# Side-chain replacements in an antibody Fv directed at a RimI-like acetylase

A helix-borne tyrosine, approached by two heavy-chain loops, was the landmark of the site on the target, a ribosomal protein S18 acetylase RimI-like enzyme from Niveibacterium. All structures and binding effects were computed, and none was measured.

Target sequence: MFNIRAATSRDAVAVADVLLSSRRQLMPQIPLAHDEASVRKWVALHLIPCGHVIVAERKQRIVGFCALAERGGYGWIDQLYVRPDAIDTGVGSALLGYAICNLPFPVRLWCFRDNPRACGFYERRGFEVKLRREGTAADNEEGLPDLLYELPDRRLDD

Starting Fv: VH: QVQLVQSGAEVKKPGASVKVSCKASGYDFKLFPIHWVRQAPGQGLEWMGYIRVLLNSTKYAQNFQDRVTMTRDTSISTAYMELSRLRSDDTAVYYCARLKFIGLDGIIDYWGQGTTVTVSS VL: DIVMSQSPSSLSASVGDRVTITCKSSQSVRKSYNNKNYLAWYQQKPGKSPKLLIYWADKLESGVPDRFSGSGSGTDFTLTISSLQPEDFATYYCQQNTGTVTFGQGTKLEIK

Here is the predicted structure of the unmutated complex.
């Protein structure tokens, strides 16, 4: 049983822990472009204050988070991470649901091509690939191929 | 328990503005959009729009687009609807309502008690 | 905008009667990607705010008596009260949400 809520500044350490553990354990093929201390500083000083973050909390532990934005007429999911020991427990789906309901359509996100778990997660939930990038340094800090996913407002179909 | 408590009745003259408040309790105010719906005397329900509380962005019904402003103050868990250039046919009960999520969809599930706004000369 | 038309505008019935109220949309509110009908039914008693009864055309909201049911698909929908009770005196609204929200004009149910 977990609860979704808006993040506060007191969540910064736990949010960084979720990001770092998820990247290390679930995405070892995609190394972080920054060291751990830089990531923790960025989470505390930028992500939480500016990123409209929501968290999933279970027994007073943060088990996942999602960062939202509105840019260029699109809703954006800038981050979505779940702790490795909370994968496949519905946390990711719940965070995505709250994110989509709080964003204008179309909803967009970037996902690394080499992260098939995440790609499959979004595709099963109706996201479609709109663009493929080869992963130059201008594309992303990791320099790896990624995909632009888009979820249109399917209530407008038919 | 979820509660939406609205400000009291207003009497206004044509051409004025009214600002109705809606104070939320019993849930995380930031996570749920707030809709505004009005009901003229003896008439049905008319949707006015909503505010996405988390990102502070809005969507307005087309016929209110140029007269309505929806805002919120997250420090006091309160949403606001302001309607300008009032006319006598804006006389109505104004409701705020919360959107609950079911999967990727939203359903309006909780309503405030309503605020009567009377516009008369 | 999708126009929602309810029928009848009002009706009178006796306690124990089976009552049906219909709602027709100007465009389909059924979406093929998930096969759901984006239609809800609300009850409003005099002087009170609306109360959600049914969502997705046929799903009963928690705490709503099971004498209420919804049916239909696409453009034609029905709210049914299988055995009318005195507390069911109210006005009933259908509502669609396929991007913007519109309500039917309402059906006033009076108990004989």
């Amino acid at each position: 049983m977990f609860n979704i809520r808006a993040a506060t500044s007191r969540d910064a350490v736990a949010v960084a822990d979720v990001l770092l553990s998820s990247r290390r354990q679930l995405m070892p093929q995609i190394p972080l472009a920054h060291d751990e201390a830089s990531v923790r500083k960025w989470v505390a000083l930028h992500l939480i204050p500016c990123g409209h973050v929501i968290v999933a909390e279970r027994k007073q532990r943060i088990v996942g988070f999602c960062a939202l934005a509105e840019r260029g007429g699109y809703g954006w999911i800038d981050q979505l991470y779940v702790r490795p020991d909370a994968i496949d427990t519905g946390v990711g789906s719940a965070l995505l649901g709250y994110a989509i309901c709080n964003l204008p359509f179309p909803v967009r996100l970037w996902c690394f091509r080499d992260n098939p778990r995440a790609c499959g997660f979004y595709e099963r939930r109706g996201f479609e690939v709109k663009l493929r990038r080869e992963g130059t340094a201008a594309d992303n800090e990791e320099g790896l191929p990624d995909l632009l996913y888009e979820l249109p407002d399917r209530r407008l179909d038919d | 328990q979820v509660q939406l408590v609205q400000s009291g009745a207003e009497v206004k003259k044509p051409g004025a503005s009214v600002k109705v408040s809606c104070k939320a309790s019993g849930y995380d105010f930031k996570l749920f959009p707030i809709h505004w719906v009005r009901q003229a005397p003896g008439q049905g329900l008319e949707w006015m729009g909503y505010i996405r509380v988390l990102l502070n962005s809005t969507k307005y019904a087309q016929n209110f687009q140029d007269r309505v402003t929806m805002t919120r103050d997250t420090s006091i868990s309160t949403a606001y609807m302001e309607l300008s250039r009032l006319r006598s046919d804006d006389t109505a009960v104004y409701y705020c309502a919360r959107l609950k999520f079911i999967g990727l969809d939203g359903i309006i599930d909780y309503w405030g008690q309503g605020t009567t706004v009377t516009v008369s000369s | 905008d999708i126009v929602m038309s309810q029928s009848p505008s009002s009706l009178s019935a006796s306690v124990g009667d089976r009552v049906t109220i219909t709602c027709k949309s100007s465009q389909s509110v059924r979406k093929s990607y998930n096969n759901k009908n984006y239609l809800a039914w609300y009850q409003q008693k005099p002087g009170k705010s609306p109360k959600l009864l049914i969502y997705w055309a046929d799903k009963l909201e928690s705490g709503v008596p099971d004498r209420f049911s919804g049916s239909g698909s696409g453009t034609d929908f029905t709210l049914t009260i299988s055995s009318l009770q005195p507390e069911d005196f109210a006005t009933y609204y259908c509502q669609q949400n396929t991007g913007t929200v519109t309500f039917g004009q309402g059906t006033k149910l009076e108990i004989k």

Binder residues are marked HC (heavy chain) or LC (light chain), and unmarked residues belong to the target. Numbering is sequential along each chain. The parent sequence was the best design available when each mutant was made.

## HC L55V

Replacing HC L55 in CDR-H2 with valine made predicted binding far weaker than that of the starting Fv. The leucine had lain against H52, L68, A69, E70 and L103, whereas valine reached only H52. The shorter side chain probably could not fill this patch.

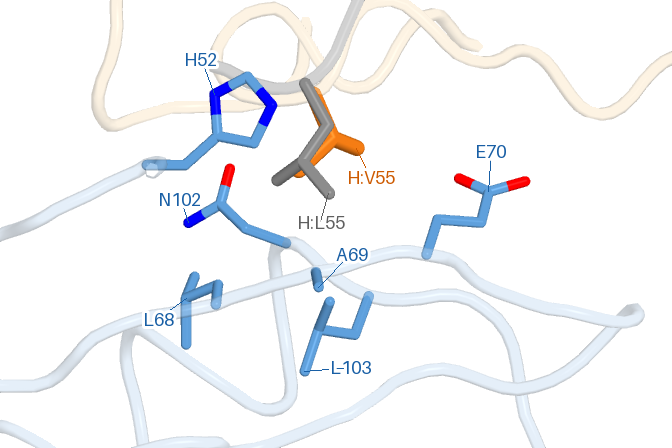
HC L55V near H52, L68, A69, E70 and L103, with the old side chain in gray, the new one in orange and target residues in blue. Each close-up shows one of several predicted models, with close polar atoms joined by dashes; the text follows the consensus of the predictions, so the two can differ.

## HC R52Q

The CDR-H2 mutant HC R52Q ranked about level with the parent sequence and was not kept. Arginine had touched N102, L103 and P104. Glutamine gave up P104 but hydrogen-bonded to the L103 backbone, which may have offset the loss.

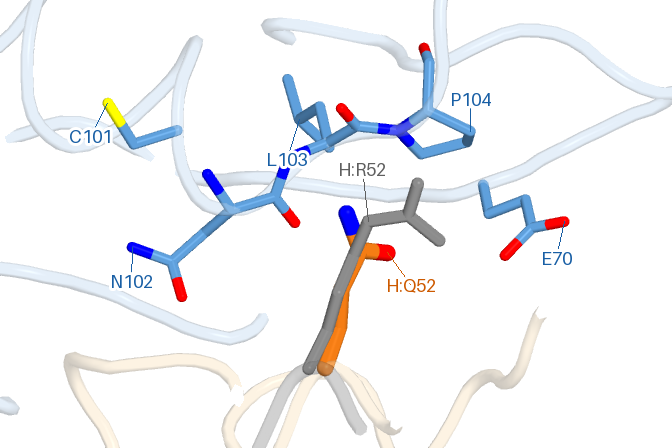
HC R52Q beside target residues E70, N102, L103 and P104.

## HC P33I

HC P33I, in CDR-H1, came out behind in the prediction. Both side chains only grazed C101 and N102, but in the mutant HC R52 and HC L54 lost contact with N102. Proline may have acted indirectly, by supporting the arrangement of the loops.

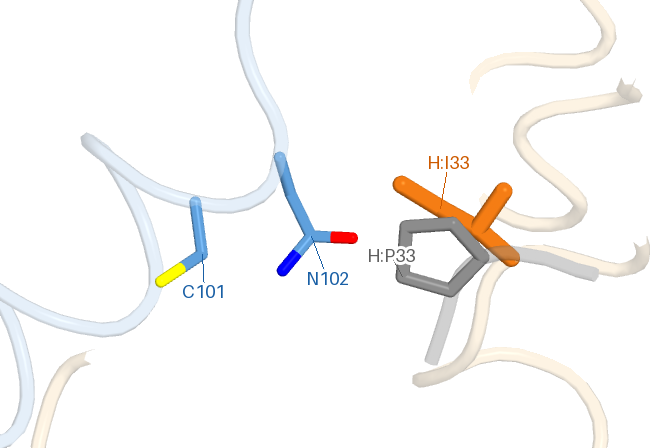
HC P33I with target residues C101 and N102.

## LC K31R

The predicted effect of LC K31R in CDR-L1 was positive, and this mutant became the parent sequence. Lysine had rested against R155 and hydrogen-bonded to the backbones of R155 and D157. Arginine retained the R155 interactions, lost the D157 bond and touched D158. Its broader charged group may have suited the acidic end of the target's tail.

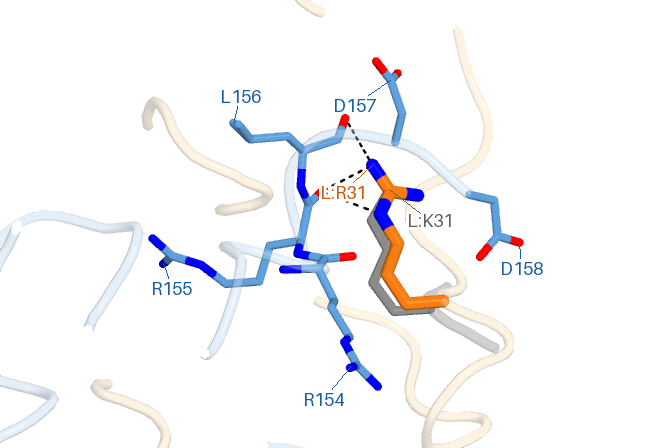
LC K31R alongside target residues R154 to D158.

## HC L31S

HC L31S, in CDR-H1, was expected to be a weaker binder and was set aside. Leucine had nestled among I4, R5, I54 and Y98. Serine preserved the main-chain bond to N102 and added a bond to the A6 backbone, but this apparently did not repay the loss of largely nonpolar contact. HC L55 also lost touch with L68 and E70.

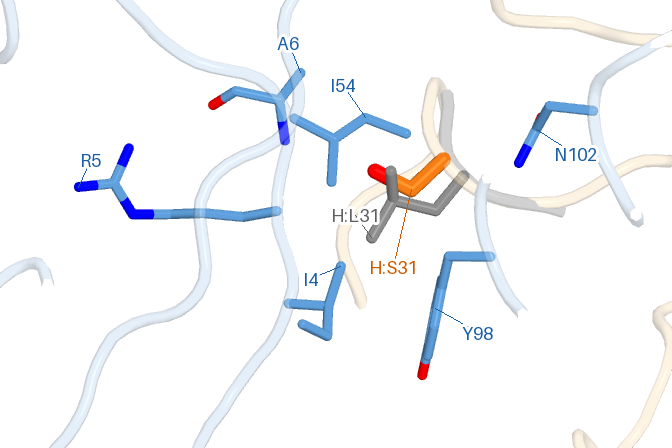
HC L31S among target residues I4, R5, A6, I54, Y98 and N102.

## HC D105G

With HC D105G in CDR-H3, the design came out ahead in the prediction, and the replacement was carried forward. Neither residue did more than brush C101, so local contacts did not explain the gain. Elsewhere, LC S28 formed hydrogen bonds with R155 and L156, and LC R30 with L156, while LC R31 released R155 and LC S32 lost a bond to D158. Removing a charge or loosening the loop may have let the light chain settle differently.

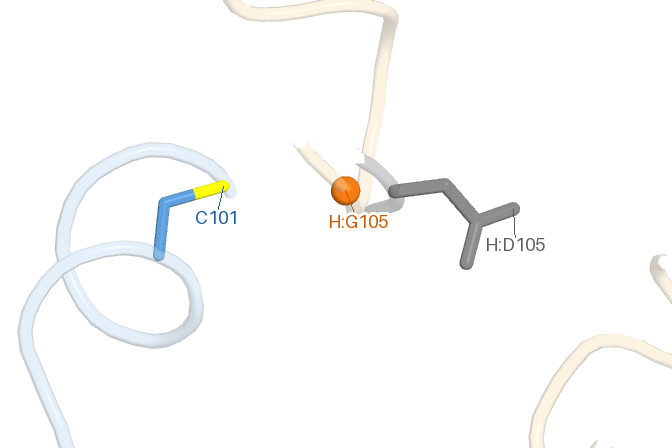
HC D105G next to target residue C101.

## LC S28G

LC S28G in CDR-L1 left predicted binding essentially unchanged, and serine stayed. It had bonded to R155 through its main chain and to the L156 backbone through its hydroxyl. Glycine made only glancing contact with the tail, suggesting that these bonds were dispensable.

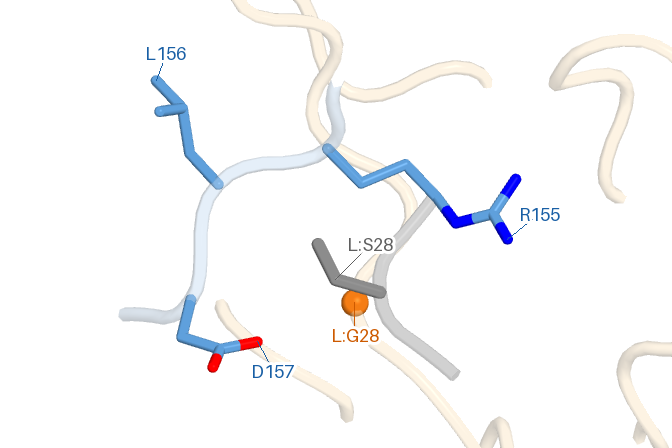
LC S28G with target residues R155, L156 and D157.

## LC T98D

The CDR-L3 mutant LC T98D ranked far worse than the parent sequence. Threonine's hydrogen bond to R155 gave way to a salt bridge with the same residue, a seemingly favorable exchange. However, HC R52 lost contact with L103, and LC R31 with F105. Those shifts, or the cost of partly burying a carboxylate, may have outweighed the ion pair.

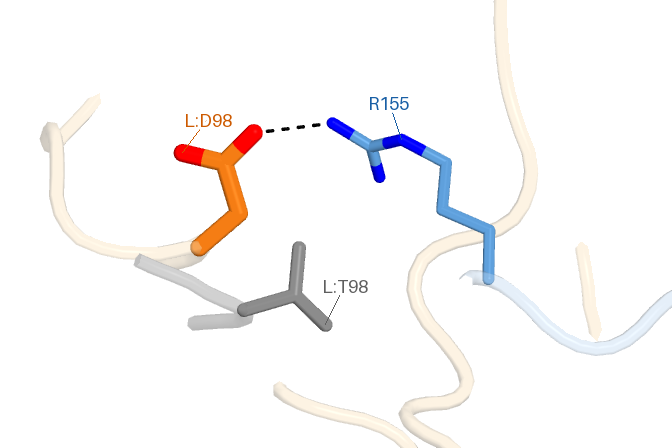
LC T98D and target residue R155.

## HC L54Y

Predicted binding was far weaker with HC L54Y in CDR-H2. Leucine had sat against H52 and N102, with its backbone bonded to H52. The mutant could not be placed reliably, so its contacts were unknown, although the aromatic ring may have been too bulky for the space.

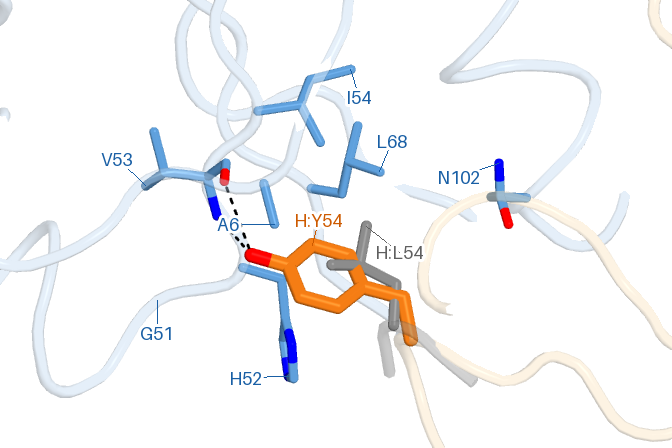
HC L54Y with target residues including H52, I54 and N102.

## HC F101V

HC F101V in CDR-H3 ranked better and became the new parent sequence. Valine maintained the contacts that phenylalanine had made with Y98 and C101 and added G97. Contacts also appeared between HC L99 and C101, HC L104 and I100, and HC L54 and I54. The smaller nonpolar group plausibly let the loop fit more closely against the helix.

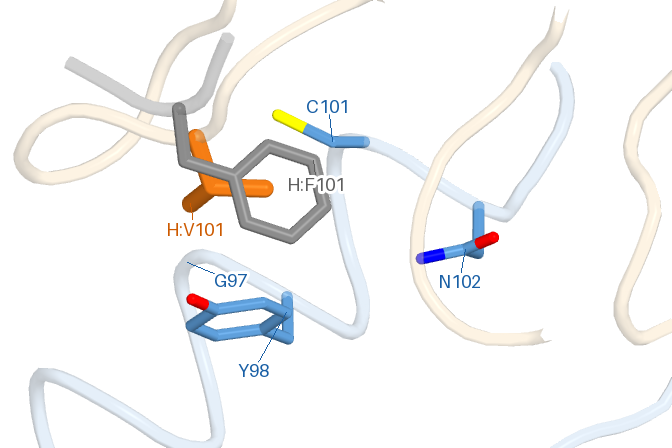
HC F101V beside target residues G97, Y98, C101 and N102.

## LC S28I

The predicted effect of LC S28I was neutral, and it was not adopted. Isoleucine held the main-chain bond to R155 and leaned on that residue, but lacked the hydroxyl that had bonded to L156. LC I2 and LC Q27 also lost interactions with R155, so gains and losses may have cancelled.

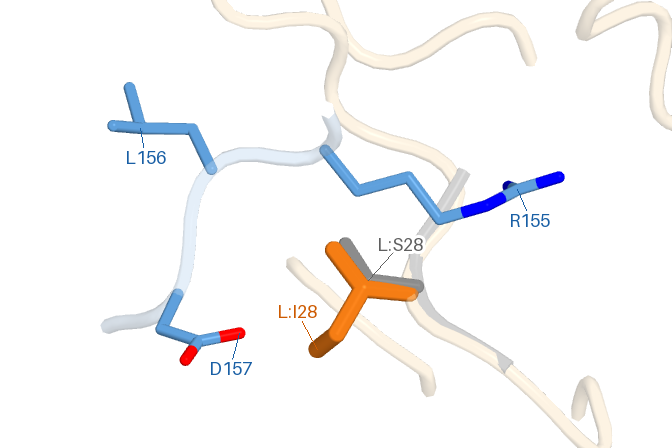
LC S28I near target residues R155, L156 and D157.

## HC K30H

HC K30H in CDR-H1 came out even in the prediction, so lysine was retained. Both residues touched only A6, a contact that apparently did not require lysine's length or charge.

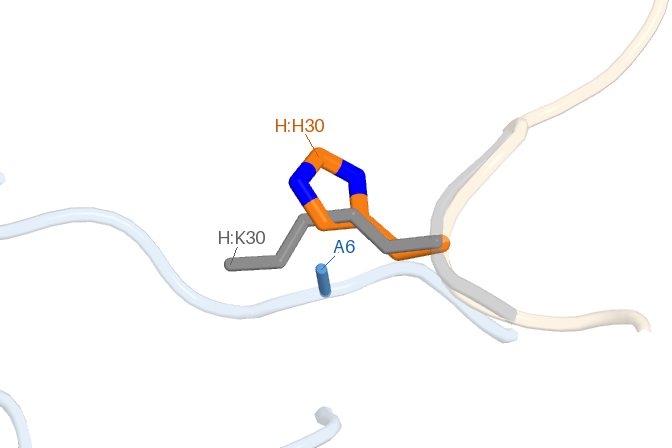
HC K30H next to target residue A6.

## HC L31E

The HC L31E mutant fell far behind in the prediction. No dependable binding geometry emerged to compare with leucine's position among I4, R5, I54 and Y98. As with serine, a polar group probably suited this mostly hydrophobic patch poorly, and burying a charge would have cost more still.

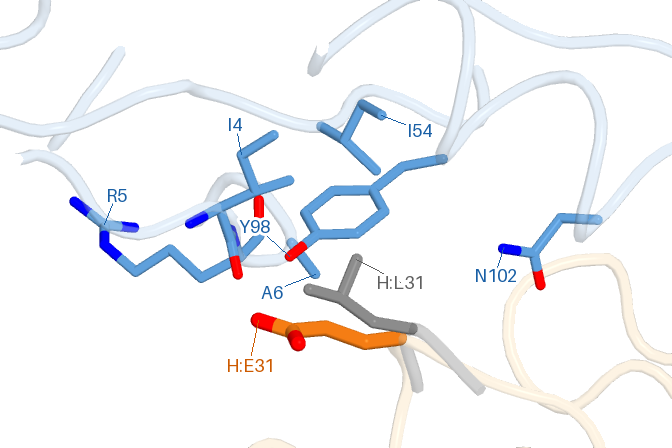
HC L31E with target residues I4, R5, I54 and Y98.

## LC S28M

LC S28M ranked alongside the parent sequence, which stayed in place. Methionine exchanged serine's bonds to R155 and L156 for contact with D157. Together with the glycine and isoleucine mutants, this suggested a position tolerant of very different side-chain sizes.

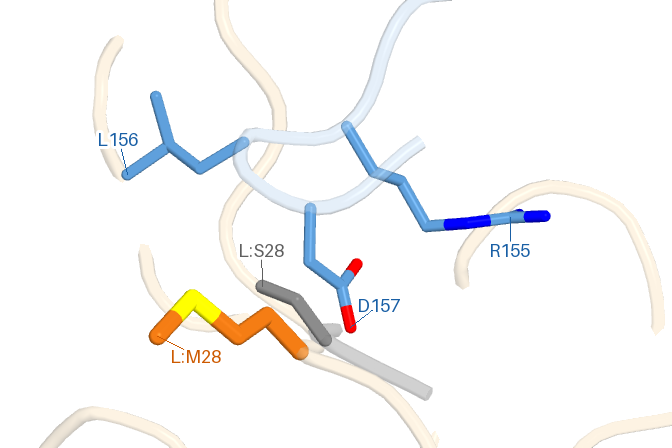
LC S28M alongside target residues R155, L156 and D157.

## LC Y33V

LC Y33V in CDR-L1 was expected to bind about as well as the parent sequence and was not kept. Tyrosine had covered I100, F105 and L151, and valine still reached I100 and F105. Some contacts were lost elsewhere, including those of HC L99 with C101 and HC L104 with I100, while LC Q27 and LC S28 gained contact with R155. The aromatic ring appeared unnecessary.

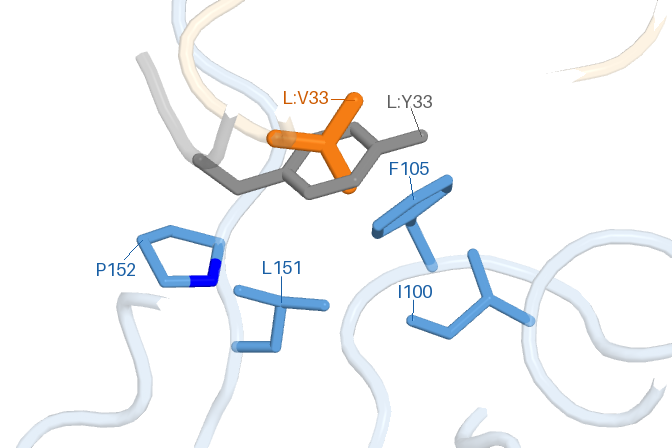
LC Y33V near target residues I100, F105, L151 and P152.

## HC F101V/D105G with LC K31R

The best design overall combined HC F101V/D105G with LC K31R. It ranked far better than the starting Fv, and its interface was predicted with confidence.

Final Fv: VH: QVQLVQSGAEVKKPGASVKVSCKASGYDFKLFPIHWVRQAPGQGLEWMGYIRVLLNSTKYAQNFQDRVTMTRDTSISTAYMELSRLRSDDTAVYYCARLKVIGLGGIIDYWGQGTTVTVSS VL: DIVMSQSPSSLSASVGDRVTITCKSSQSVRRSYNNKNYLAWYQQKPGKSPKLLIYWADKLESGVPDRFSGSGSGTDFTLTISSLQPEDFATYYCQQNTGTVTFGQGTKLEIK

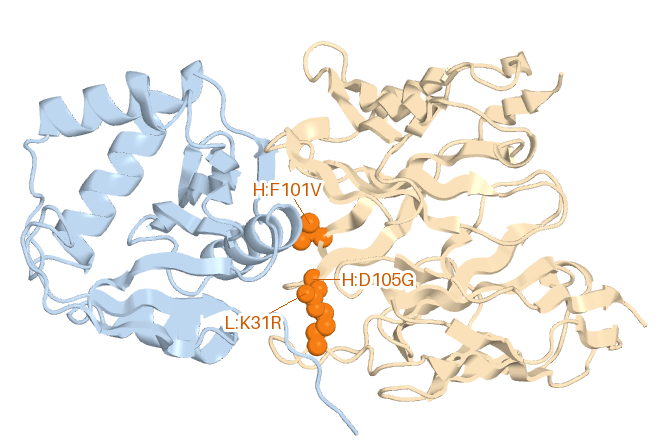
The final complex, with the target in pale blue, the binder in pale orange and the side chains that differ from the start as orange spheres.

The predictions favored a binder anchored by well-sized aliphatic side chains on the heavy chain: HC L31 among I4, I54 and Y98, HC L54 against H52 and N102, and HC L55 reaching L68 to E70. Against the helix at G97, Y98 and C101, compact HC V101 was preferred to phenylalanine. HC P33 and HC G105 were favored despite minimal contact, perhaps for their effects on loop shape.

On the light chain, which held the target's tail, the predictions favored arginine at LC 31, where it finally touched F105 and paired with D153, and neutral threonine at LC 98 beside R155. LC 28, LC 33, HC 30 and HC 52 tolerated the replacements tried. The changes to avoid, by these predictions, were a polar or charged side chain at HC 31, isoleucine at HC 33, a large aromatic at HC 54, a shorter side chain at HC 55, and aspartate at HC 105 or LC 98, even though the latter offered a salt bridge.